The binder covered an exposed strand of a lipocalin-like domain-containing protein from Chryseobacterium, along with neighbouring side chains, loops and the target's N-terminal segment. All structures and outcomes here were computed, not measured.

Target sequence: MKKLFLSFAVFSAIASCSNDNDHNEQRESIEGNWKVQKAEIFVQGTNKTTIFLPQGCEAENTLEFDGINQVAVNYELKNNVCSPKANSIQYNYDKSSRVIYYNTENGQYSYKITLLTKTDMVIENDKYGVDDNGNTKIFKRYYKKIK

Starting 94-residue minibinder: MSLKKLRITLEFNGDDGEYDRADFSELKGLLSDEDFSYLLDLLKDPEISPQEFLMYLADMIEKAFEDDDYTIVMRPRQDADGTIEIDIEIIEND

Folding the sequences together gives this model.
Amino acid sequence: MKKLFLSFAVFSAIASCSNDNDHNEQRESIEGNWKVQKAEIFVQGTNKTTIFLPQGCEAENTLEFDGINQVAVNYELKNNVCSPKANSIQYNYDKSSRVIYYNTENGQYSYKITLLTKTDMVIENDKYGVDDNGNTKIFKRYYKKIK
Amino acid sequence: MSLKKLRITLEFNGDDGEYDRADFSELKGLLSDEDFSYLLDLLKDPEISPQEFLMYLADMIEKAFEDDDYTIVMRPRQDADGTIEIDIEIIEND
């Protein structure tokens, strides 16, 4: 197992970049720098939730969108200092569908923005899988804007 | 109310990305032998990140409680010596 943390690790597949109904309340830009708050796996139609709370250095992880590149800065403890490691990928954000697209060597993938305010952002992956009863599992990443 | 609290410890050998030791003893009896063996395989896979490991672990714990409504809280932490400790709390939903 690699020691690197991949806070935006590619979960499969591209395919259903379906456009949701437009909600005018969600017209804010994703551009800016965002600090991780938590991640969750939620099972639709149930009360089941798994919450991942970053601790120590990982609580300082950030995700920045500059209009062209998403830069993830992940921190790990080295010699008692939180040491940053940055990873960059080009993105395209479609405001109308609220979908972030990434193009990689292995194809295009995407995540949906389900909450976007001046201060808060939720990025969702609804292709995480299903439980044994066929309920959809949704992986949610919660961010708070720094700047 | 909290039903169960668990700690899992992972030690990595320097920065080369290979685990040195894992302590899963508190998972004994919670996971099937098959799931326990799969977690060990994930530790040996160089393409699996610690975050991906946590996600697989969460899925396995969720299956162990499939007939009840629970919230699983995971607090992964890297200690100064490079050890990763994962505090897991299973809370019954009302």

The binder's third strand paired with target Thr49 to Leu53, while its second helix lay against target Phe52, Tyr128 and Phe139. Below, edited residues always belong to the binder, and the residues they touch to the target.

Trial 1 changed aspartate 15 to tryptophan, glutamine 51 to tryptophan and alanine 80 to glutamine. Asp15 had formed a salt bridge with Lys3, Gln51 had grazed Ser7 and Phe139, and Ala80 had grazed Leu77 and Asn80. After these edits, predicted affinity fell below the starting design's. Trp51 packed against Phe8, Ile41, Tyr128 and Phe139, and Gln80 reached Lys78 and Asn79, but losing the salt bridge and backbone bonds to target Met1 may have cost more.

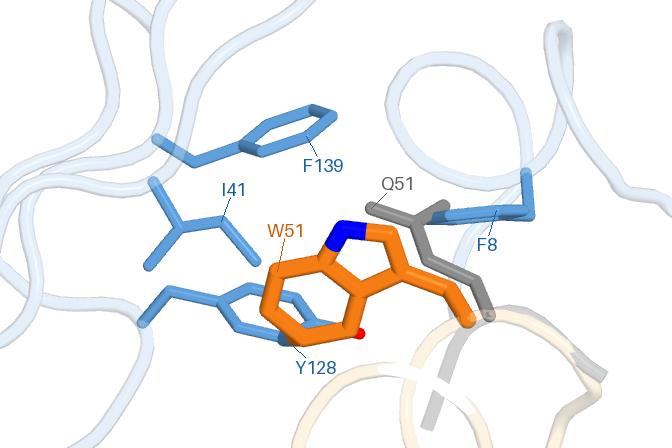
Glutamine 51 to tryptophan near target Phe8, Ile41, Tyr128 and Phe139, with the old binder laid onto the new pose (old side chain gray, new orange, target blue). These views use one predicted model apiece and draw its polar contacts as dashes; a bond that most other predictions lack is treated as absent in the text.

Trial 2 changed glycine 14 to serine, lysine 44 to tyrosine and aspartate 45 to methionine. Gly14 and Asp45 had made backbone hydrogen bonds to Lys3 and Met1 respectively, and Lys44 had brushed Met1. The predicted effect on binding was negative. Tyr44 packed on Met1 and Met45 bonded to Lys2, but the earlier bonds disappeared, perhaps loosening the hold on the N-terminus.

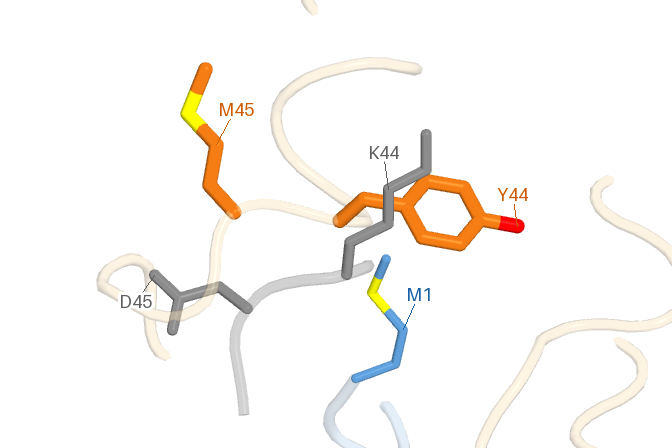
Aspartate 45 to methionine and lysine 44 to tyrosine, beside target Met1.

Trial 3 changed arginine 75 to asparagine and glutamine 78 to lysine, both in the third strand. Arg75 had rested on Leu53 and Gln55, while Gln78 had skimmed Glu76 and Leu77. The edits rendered the binder much less potent in the prediction. No reliable pose emerged, though short asparagine plausibly could not replace arginine's long packing surface.

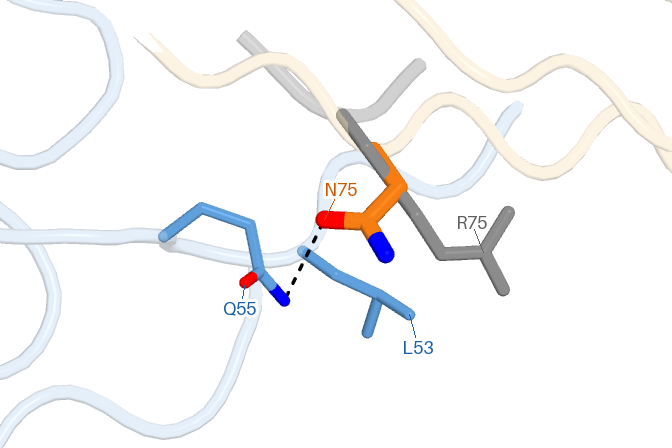
Arginine 75 to asparagine, with target Leu53 and Gln55.

Trial 4 changed aspartate 15 to lysine, glutamate 47 to alanine and proline 50 to serine. Asp15 had paired with Lys3, Glu47 had no lasting partner, and Pro50, in the second helix, had packed on Phe5. Predicted affinity went sharply down. The binder could not be placed with confidence; setting a positive charge near target Lys3 was one possible cause.

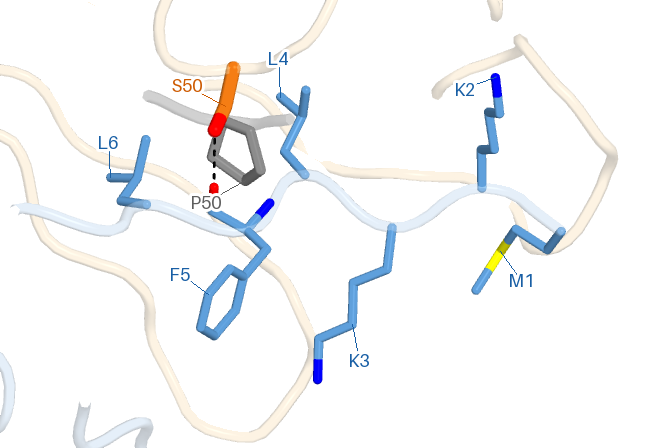
Proline 50 to serine, with target Met1 to Leu6.

Trial 5 changed isoleucine 48 to methionine and glutamate 66 to glutamine, loop residues that had lightly touched Met1 and Lys48 respectively. Afterwards, the binder showed a predicted loss in affinity relative to the running best. Gln66 hydrogen-bonded to Lys48 and Asn133, and Met48 grazed Lys2, but the hold on target Met1 slipped again, possibly outweighing those additions.

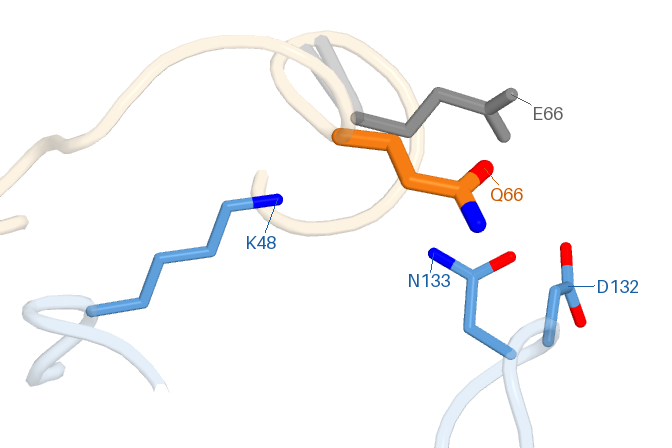
Glutamate 66 to glutamine, with target Lys48, Asp132 and Asn133.

Trial 6 changed alanine 58 to tyrosine, isoleucine 72 to tyrosine and arginine 77 to histidine. Ala58 and Ile72 had both packed on Thr50, Ile72 also pairing with the target strand, and Arg77 had touched Gln55. The computed effect on binding was strongly negative. No trustworthy pose remained, perhaps because two large rings crowded the space around target Thr50.

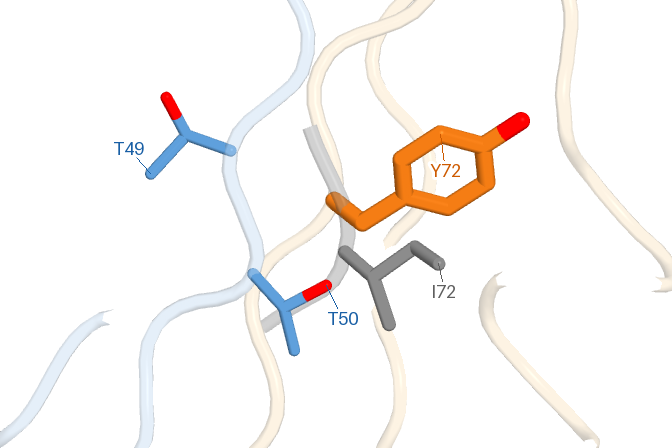
Isoleucine 72 to tyrosine near target Thr49 and Thr50, with the variant laid onto the earlier pose.

Trial 7 changed phenylalanine 12 to valine, serine 49 to threonine and glutamine 78 to arginine. Phe12, in the first strand, had packed on Met1 and Lys3, Ser49 had brushed Met1, and Gln78 had skimmed Glu76 and Leu77. This left the binder less potent in the model. Arg78 reached Phe5 and Leu6, but Val12 and Thr49 held nothing steadily, so the missing aromatic ring may have mattered.

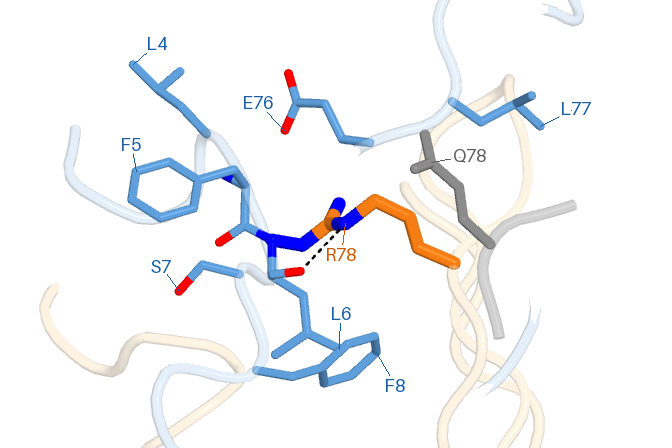
Glutamine 78 to arginine, with target Leu4 to Phe8, Glu76 and Leu77.

Trial 8 changed glutamate 52 to glutamine and aspartate 59 to glutamate, both in the second helix. Glu52 had no steady partner, and Asp59 had formed a salt bridge with Lys137. Predicted affinity went sharply up, and this became the running best. Gln52 stayed out of contact and Glu59 only grazed Lys137. However, binder Glu62 now bonded to target Thr50 and Lys137, binder Met55 packed on target Phe52, and binder Tyr70 extended the strand pairing to target Asn47. The helix may have seated better, though neither edit could be credited alone.

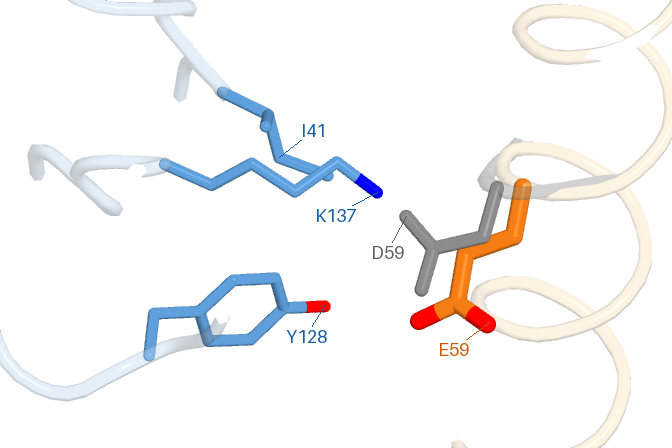
Aspartate 59 to glutamate, with target Ile41, Tyr128 and Lys137.

Trial 9 changed alanine 58 to serine, threonine 71 to tyrosine and proline 76 to threonine. Ala58 now packed on Phe52, Thr71 grazed Thr49 and Ile51, and Pro76 lay loosely against Leu6, Leu53, Gln55 and Glu58. After these edits, the binder showed a large predicted loss in affinity. Its pose was uncertain; a hydroxyl against target Phe52, or losing proline's rigidity, could have contributed.

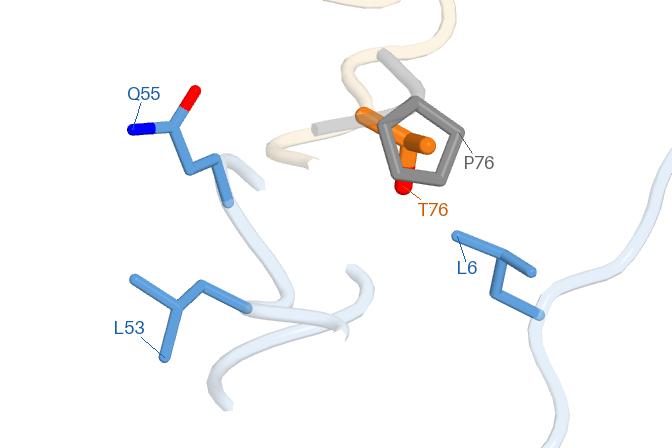
Proline 76 to threonine, with target Leu6, Leu53 and Gln55.

Trial 10 changed glutamine 51 to glutamate and alanine 80 to glutamate. Gln51 had hydrogen-bonded to the Ser7 backbone and packed on Phe11, while Ala80 had grazed Leu77 and Asn80. The predicted effect was strongly negative. Glu80 engaged Leu77 to Asn79, but Glu51 lost its partners, and binder Met55 and Ala58 left target Phe52. A charge at 51 may have unsettled this largely nonpolar patch.

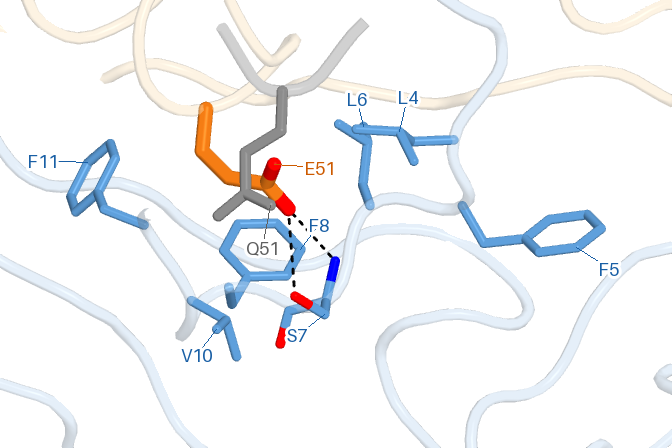
Glutamine 51 to glutamate, with target Leu4 to Phe8, Val10 and Phe11.

Trial 11 changed serine 37 to asparagine, arginine 77 to glutamine and alanine 80 to glutamate. Ser37, in the first helix, had no steady contact, Arg77 had packed on Gln55, and Ala80 had only brushed its loop partners. The edits rendered the binder more potent in the prediction and were carried forward. Asn37 remained uninvolved and Gln77 kept Gln55, while Glu80 packed on Leu77 and bonded to Lys3 and the backbone of Asn79 and Asn80. This plausibly added an anchor, and it cast more suspicion on Glu51 in trial 10.

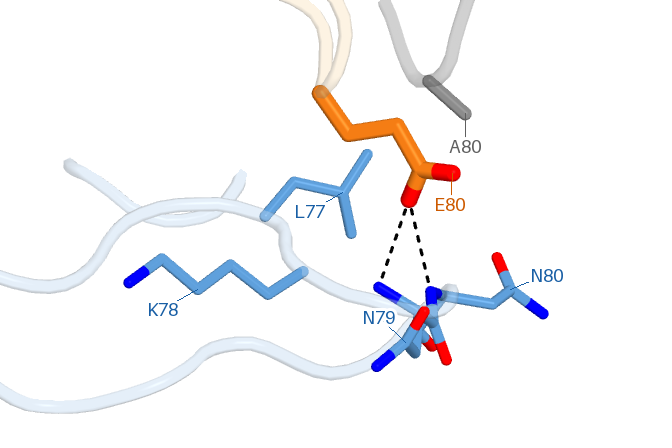
Alanine 80 to glutamate, with target Leu77 to Asn80.

Trial 12 changed glutamate 18 to glutamine, glutamate 66 to arginine and tyrosine 70 to phenylalanine. Glu18 had grazed Met1, Glu66 had bonded through its backbone to Lys48 while sitting near the like-charged Asp132, and Tyr70 had paired with Asn47 and Thr49. Computed affinity dropped steeply. Gln18 still grazed Met1, but Arg66 found no partner and Phe70 kept only packing on Lys48. That end of the strand pairing had apparently frayed, and the helix lost contacts with target Phe52 and Lys137.

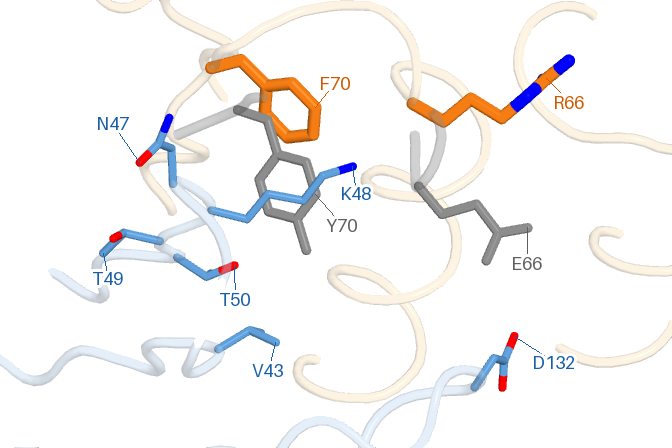
Tyrosine 70 to phenylalanine and glutamate 66 to arginine, with target Val43, Asn47 to Thr50 and Asp132.

Trial 13 changed glutamine 51 to glutamate and glutamine 78 to lysine. These had hydrogen-bonded to the backbone of Ser7 and Leu4 respectively. After the edits, predicted affinity lay far below the running best. Glu51 reached Tyr128 and Phe139 and formed a salt bridge with Arg141, while Lys78 only skimmed Lys3 and Glu76. The new bridge apparently could not offset losing both hydrogen bonds and helix packing on target Phe52.

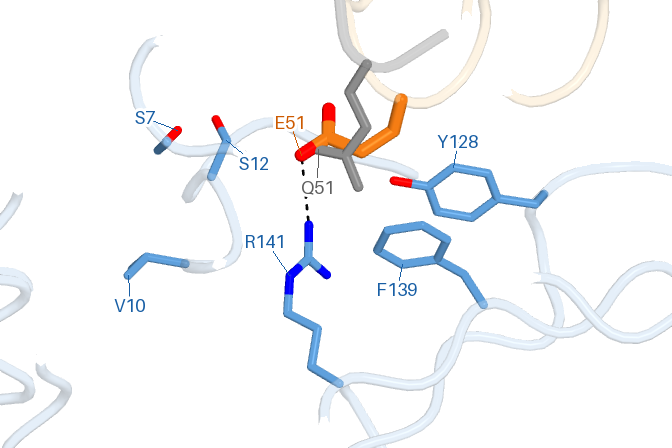
Glutamine 51 to glutamate near target Ser7, Tyr128, Phe139 and Arg141, with the old binder laid onto the new pose.

Trial 14 changed glutamine 51 to lysine, aspartate 69 to glutamate and glutamate 80 to aspartate. Gln51 had bonded to Ser7, Asp69 had packed on Asn47, and Glu80 had held Lys3 and the Leu77 to Asn80 loop. The modelled effect was strongly negative. Glu69 added a hydrogen bond to Asn47, but Lys51 merely grazed Ser12, and Asp80, perhaps too short, kept only Leu77. Binder Glu62 also lost its bonds to target Thr50 and Lys137.

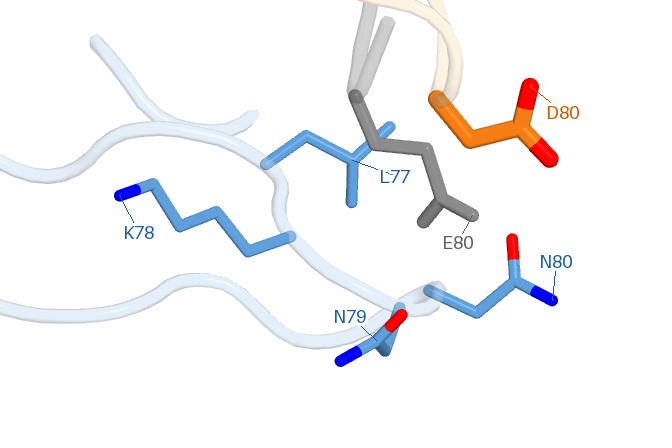
Glutamate 80 to aspartate, with target Leu77 to Asn80.

Trial 15 changed lysine 5 to arginine and glutamine 51 to glutamate. Lys5, in the first strand, had no steady contact, and Gln51 had bonded to Ser7. The pair rendered the binder much less potent in the prediction. Arg5 stayed clear of the target, while Glu51 traded its hydrogen bond for packing on Leu6. Position 51 was the likelier cause, since glutamate cannot donate a hydrogen bond as glutamine's amide can.

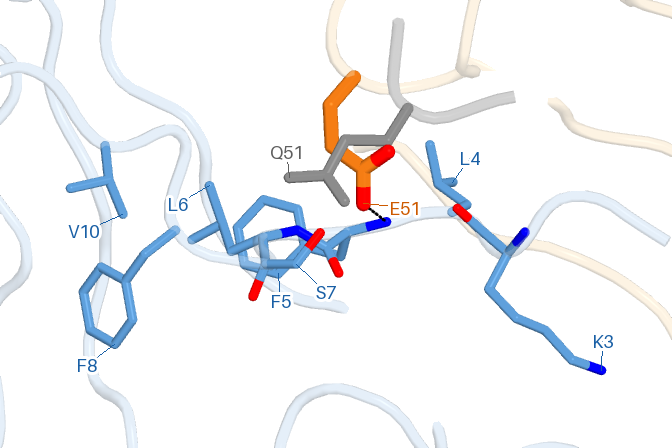
Glutamine 51 to glutamate, with target Lys3 to Phe8 and Val10.

Trial 16 changed methionine 55 to leucine and aspartate 68 to tyrosine. Met55 had packed on Ile41, Phe52, Tyr128 and Phe139, while loop residue Asp68 had grazed Lys48. Predicted affinity went up, and both edits were kept. Leu55 touched only Phe52 and Tyr128, and Tyr68 still just grazed Lys48, so the contacts did not explain the gain. The less flexible leucine may have been cheaper to hold in place.

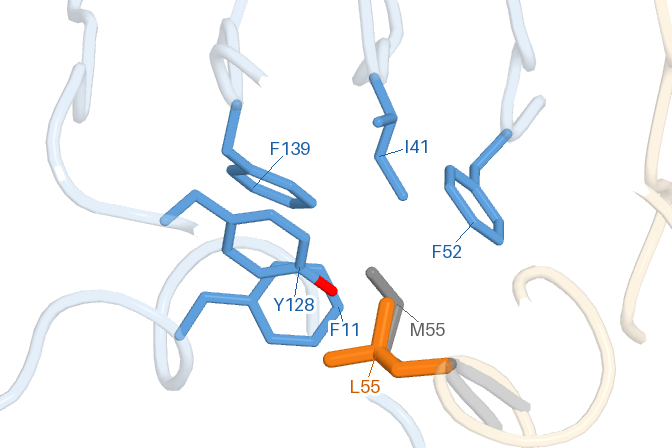
Methionine 55 to leucine, with target Phe11, Ile41, Phe52, Tyr128 and Phe139.

The overall best combined the edits of trials 8, 11 and 16. It had a confidently modelled interface and was predicted to bind far better than the start.

Final sequence: MSLKKLRITLEFNGDDGEYDRADFSELKGLLSDEDFNYLLDLLKDPEISPQQFLLYLAEMIEKAFEDYDYTIVMRPQQDEDGTIEIDIEIIEND

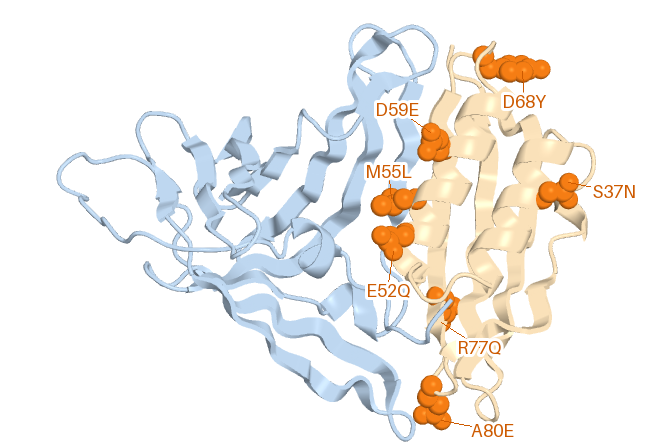
The final complex, with the target pale blue, the binder pale orange and side chains that differ from the start as orange spheres.

Because edits always came in groups, preferences at single positions remained inferences. The predictions favored unbroken backbone pairing of binder Tyr70, Ile72 and Met74 with target Asn47 to Leu53, with Arg75's long side chain over target Leu53 and Gln55. In the helix, they favored nonpolar Leu54, Leu55 and small Ala58 against target Phe52, and acidic Glu62 reaching target Thr50 and Lys137. At the edges, they favored aromatic Phe12 and backbone bonds from binder 43 and 45 holding the target's N-terminus, neutral glutamines at binder 51 and 78, and the reach of Glu80 toward target Asn79 and Asn80. They disfavored charge at binder 51, bulky rings around target Thr50, and new contacts gained at the expense of these anchors.